Side-chain swaps in a nanobody against a Halomonadaceae PBP domain-containing protein

Target sequence: MLFCIHAYAENSTSPHDLVLIANPDSRTPMSISRETARAIFAMRQRSLDDSGAAIEVFVLPDASPVHSRFAKQVLGIYPSQLRLAWDRGVYSGTGQAPNQVTNQAQMLDRIANTTNGVGYVEREWVDERVRAIPLR

Starting nanobody, numbered sequentially along the chain: QVQLVETGGGLVQAGGSLRLSCAASGNIFDDMVMGWFRQAPGKQRELVAAITRGGHGTYADSVKGRFTISRDNTKGSVYLQMNSLKPEDTAVYYCAARDIYRGPGDYGYWGRGTQVTVSS

All structures and binding effects described here are computed predictions, and none is an experimental measurement.

1. The first design makes the swap D30→E in the nanobody's CDR1, where the aspartate only grazes target T13. It scores above the starting sequence and becomes the incumbent, the design to beat. Glutamate keeps the negative charge and reaches a little farther, brushing target S12 as well as T13. Such faint contacts do not really explain the gain.

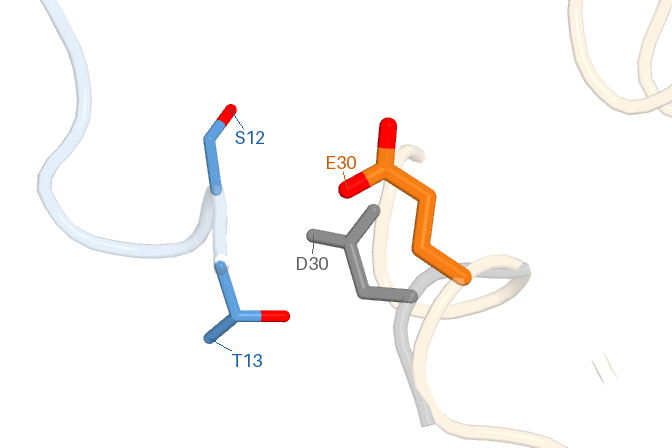
D30→E beside target S12 and T13, with the old side chain in gray, the new one in orange and target residues in blue. Only one of the repeated predictions is pictured each time, with dashes for its possible hydrogen bonds; the text goes by what most predictions agree on, which may be fewer bonds.

2. R53→K changes a CDR2 arginine that hydrogen-bonds to target T13, including its backbone, rests against P15 and E124, and lies near the like-charged R123. The design scores far below the incumbent, and the swap is dropped. The nanobody can no longer be placed reliably on the target. Lysine may keep the drawback of a positive charge near R123 without reproducing arginine's hydrogen bonds.

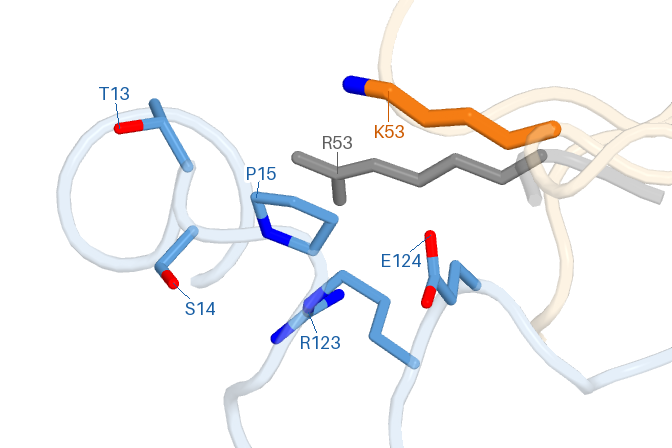
R53→K with target T13, S14, P15, R123 and E124.

3. Next comes G54→E, at a CDR2 glycine whose backbone hydrogen-bonds to the backbone of target E124. This is a much poorer predicted binder, and G54 stays. With no trustworthy model of the complex, the cause is a guess: a close backbone approach may leave little room for a side chain, especially an acidic one beside E124.

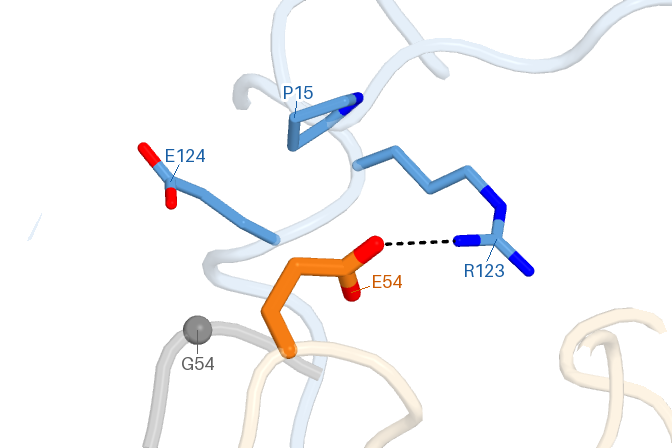
G54→E with target P15, R123 and E124.

4. D31→L + R102→S alters two loops. In CDR1, D31 hydrogen-bonds to target T13 and forms a salt bridge with R123, while R102 in CDR3 just skims target V130 and R131. The pair scores above the incumbent, and both swaps are carried forward. L31 lies against T13 and R123, and S102 makes no lasting contact. The nanobody also shifts: its I100 now meets target R123 and its P104 meets R131, while its V33 leaves D127 and its R53 loses the hydrogen bonds to T13. Nonpolar contact may be making up for the lost polar bonds, but this design alone cannot divide the credit between the swaps.

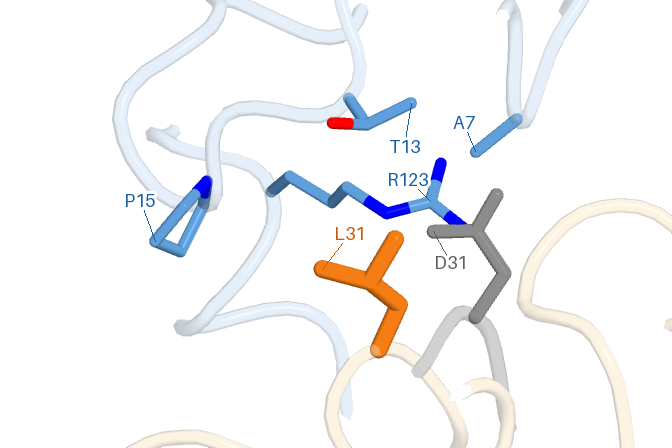
D31→L with target A7, T13, P15 and R123.

5. D99→E lengthens a CDR3 aspartate that forms a salt bridge with target R123. Although the charge is unchanged, the design falls far below the incumbent and is set aside. E99 finds no steady partner, and the nanobody's A50 and P104 lose contact with target E128 and V130, respectively. The bridge seems to depend on aspartate's shorter reach, with one extra methylene enough to misplace the carboxylate.

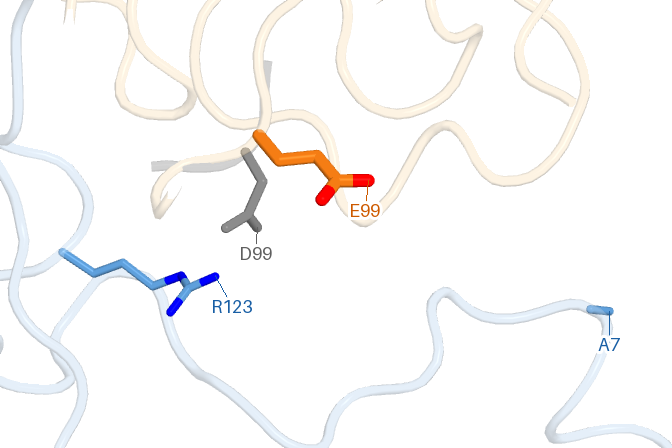
D99→E with target A7 and R123.

6. R53→S revisits the CDR2 arginine, which in the incumbent leans on target P15 and E124. The result is a much better predicted binder and takes over as the incumbent. Serine itself only lightly touches target R123 and E124, so the gain probably comes from what is removed. A long, positive side chain near R123 may be a burden, particularly once its hydrogen bonds to T13 are gone. That reading also fits lysine, which keeps the charge and much of the length.

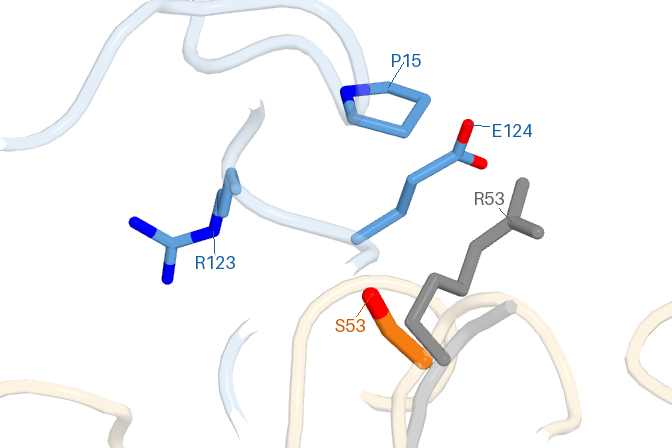
R53→S with target P15, R123 and E124.

7. L31→G + Y101→V shrinks two side chains. CDR1's L31 sits against target T13, P15 and R123, and CDR3's Y101 covers V19, A132, I133 and P134. The design scores far below the incumbent, so neither swap is kept. G31 hardly reaches R123, and V101 retains A132 and P134 but misses V19 and I133. New hydrogen bonds from the nanobody's R98 and I100 to the target backbone do not compensate, and its L47 and P104 lose touch with target E128 and R131. Reduced nonpolar coverage is the likely cost, though either swap could bear most of it.

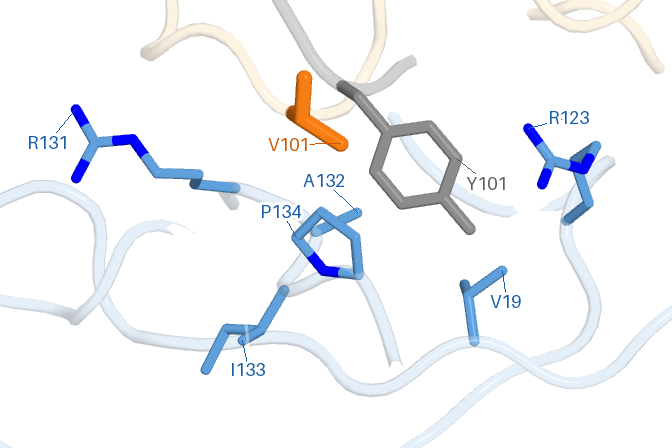
Y101→V with target V19, R123, R131, A132, I133 and P134.

8. L31→D restores the original CDR1 residue in place of the leucine nestled against target T13, P15 and R123. This is a poorer predicted binder, and leucine remains. Aspartate hydrogen-bonds to T13 but does not regain its salt bridge with R123, and the nanobody's Y101 slips off target V19. As a single swap, this shows that the incumbent favors leucine here, probably because it fits against the proline ring and the aliphatic stem of the arginine.

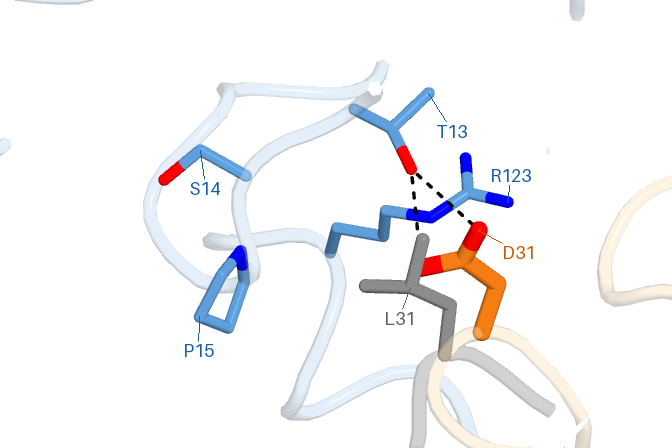
L31→D with target T13, S14, P15 and R123.

9. Both swaps in I100→E + P104→L fall in CDR3. I100 is seated among target V19, R123, V126 and A132, and P104 rests on E128, V130 and R131. The incumbent scores far above this design and stays in place. No dependable binding arrangement emerges. Glutamate would put a charge in a mostly nonpolar site, and losing proline could loosen the loop, but the two effects cannot be separated here.

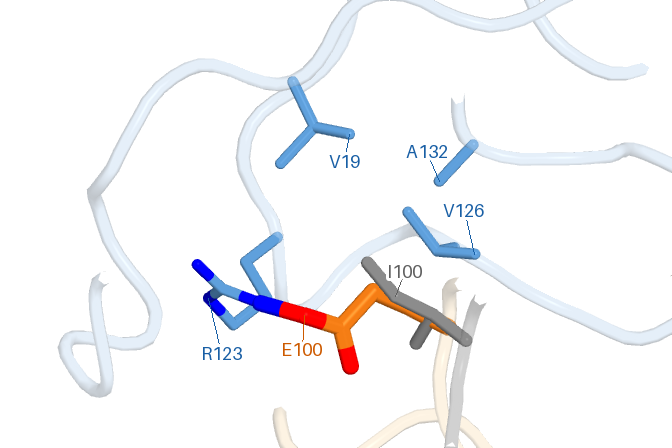
I100→E with target V19, R123, V126 and A132.

10. T52→N replaces a CDR2 threonine that hydrogen-bonds to the backbone of target E124 and touches D127. The design scores about level with the incumbent, which keeps T52. Asparagine preserves both interactions and adds a hydrogen bond to the backbone of target W125. Either small polar residue seems to serve, perhaps because the added bond only repays the cost of taking the amide out of water.

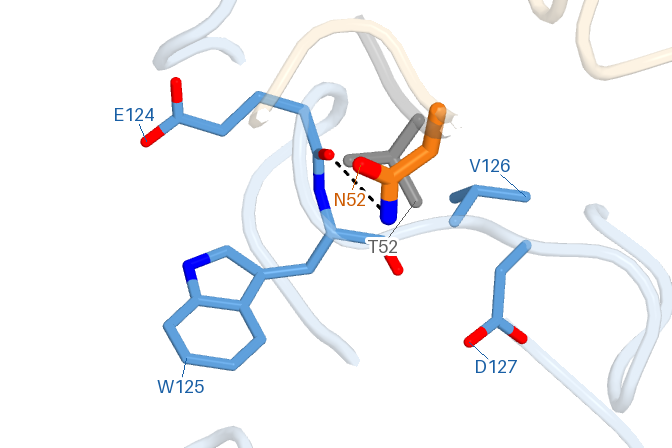
T52→N with target E124, W125, V126 and D127.

11. With D99→Y, an aromatic residue replaces the CDR3 aspartate paired with target R123. A much poorer predicted binder results, and D99 is retained. The tyrosine touches target I5 instead, the salt bridge disappears, and the nanobody's framework residue L47 parts from target E128. Together with the glutamate result, this suggests that the position needs both a negative charge and a short side chain.

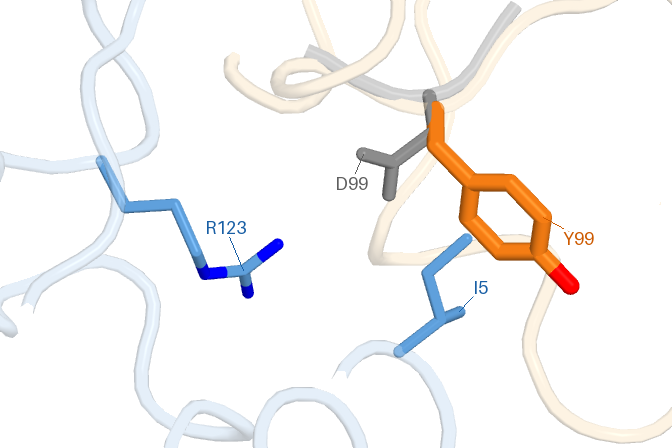
D99→Y with target I5 and R123.

12. G105→F adds a ring to a CDR3 glycine whose backbone hydrogen-bonds to target E128. Predicted binding is essentially unchanged, and the swap is not adopted. The backbone bond survives and the ring settles against E128, while the nanobody's L47 loses its contact with that same residue. There appears to be room for bulk, but one contact may simply be traded for another.

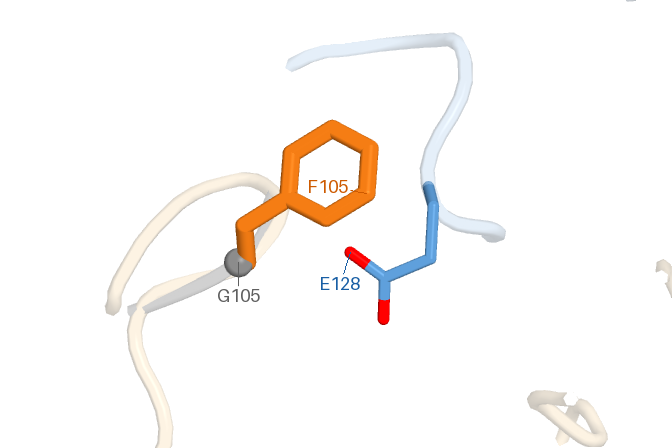
G105→F with target E128.

13. A50→G + Y101→R removes a CDR2 methyl group that touches target E128 and replaces the CDR3 tyrosine spread over V19, A132, I133 and P134. The design lands far below the incumbent, and both swaps are discarded. The modelled complex is too uncertain to read contacts from. Arginine is plausibly a poor match for that nonpolar patch, although the loss of alanine may also contribute.

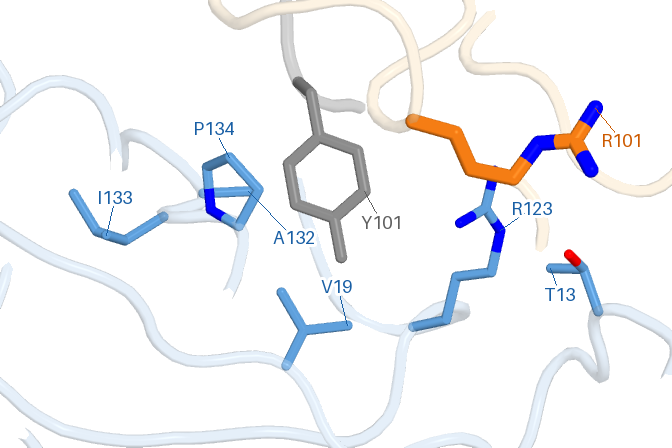
Y101→R, with the variant laid onto the earlier design's pose, beside target T13, V19, R123, A132, I133 and P134.

14. V33→D puts an acid in place of a CDR1 valine in only glancing contact with target V126 and E128. It scores far below the incumbent, so valine stays. D33 brushes V126 and D127. The backbone of the nanobody's L31 gains a hydrogen bond to target R123, but its A50 loses contact with E128. Repulsion from the acidic D127 and E128 is a likely cause, a reminder that even a position with little direct contact can be sensitive to charge.

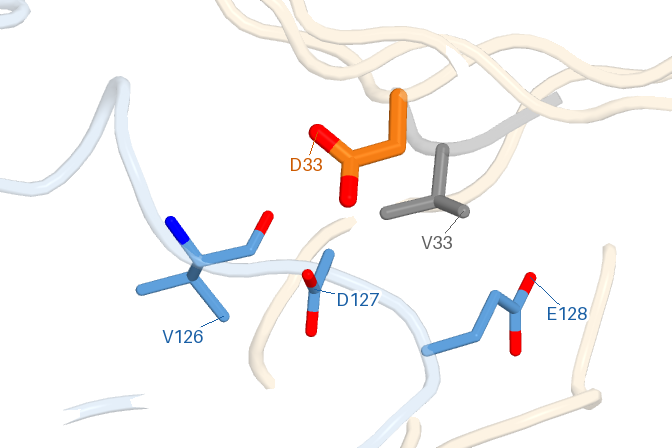
V33→D with target V126, D127 and E128.

15. I100→R swaps the CDR3 isoleucine lodged among target V19, R123, V126 and A132. The design is a far poorer predicted binder than the incumbent and is not taken forward. It yields no credible placement on the target. Arginine would bring a long, charged group into a largely hydrophobic site next to the positive R123. The design containing glutamate here also fared badly, which is consistent with a site that disfavors either charge.

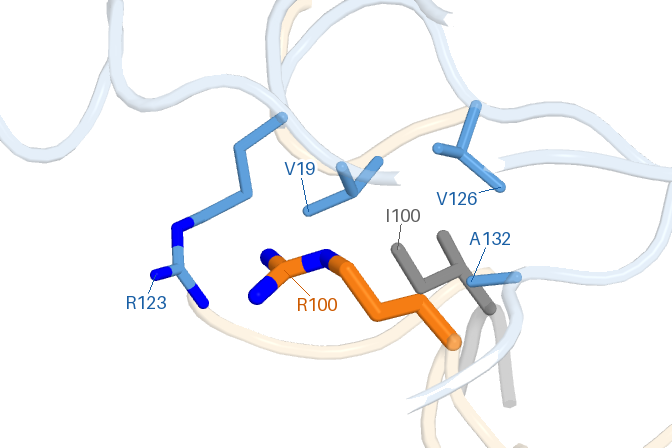
I100→R with target V19, R123, V126 and A132.

The best overall is design 6, which carries D30→E + D31→L + R53→S + R102→S. It scores far above the starting nanobody, and its interface is predicted with confidence.

Final sequence: QVQLVETGGGLVQAGGSLRLSCAASGNIFELMVMGWFRQAPGKQRELVAAITSGGHGTYADSVKGRFTISRDNTKGSVYLQMNSLKPEDTAVYYCAARDIYSGPGDYGYWGRGTQVTVSS

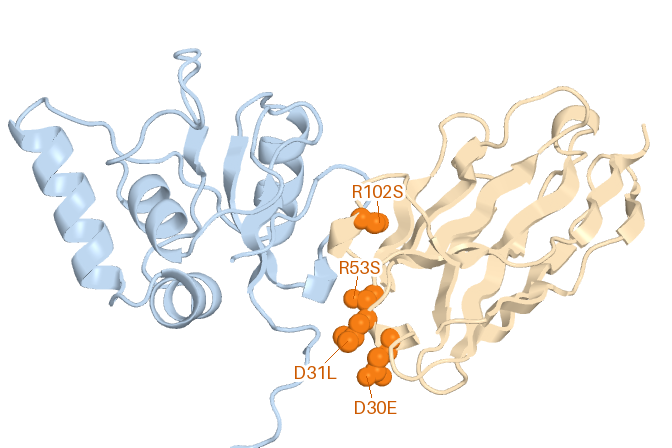
The whole final complex, with the target in pale blue, the nanobody in pale orange and the side chains that differ from the start as orange spheres.

The predictions favor a binder whose CDR3 combines hydrophobic cover with precisely placed charge. Nanobody I100 and Y101 cover the patch formed by target V19, V126, A132, I133 and P134, which appears to want sizeable, uncharged side chains, although Y101 was only changed alongside other swaps. Target R123 is best met by a short acid at nanobody position 99 and by leucine at 31, which also covers T13 and P15.

In the final model, target E128 is held by a salt bridge from nanobody R98, hydrogen bonds from Y107 and the G105 backbone, and contacts with L47, A50 and P104. Along the target backbone at E124, the predictions favor a compact CDR2, with threonine or asparagine at 52, a small neutral serine at 53 and glycine at 54. Glutamate is preferred to aspartate at nanobody position 30 for unclear reasons, and S102 was never tested alone.

The predictions argue against a long, positive residue at nanobody position 53, an acid at 33 or 54 beside the target's own acids, a charge at 100, and a longer or neutral replacement for D99. Extra contacts at 52 and 105 are tolerated but bring no predicted gain.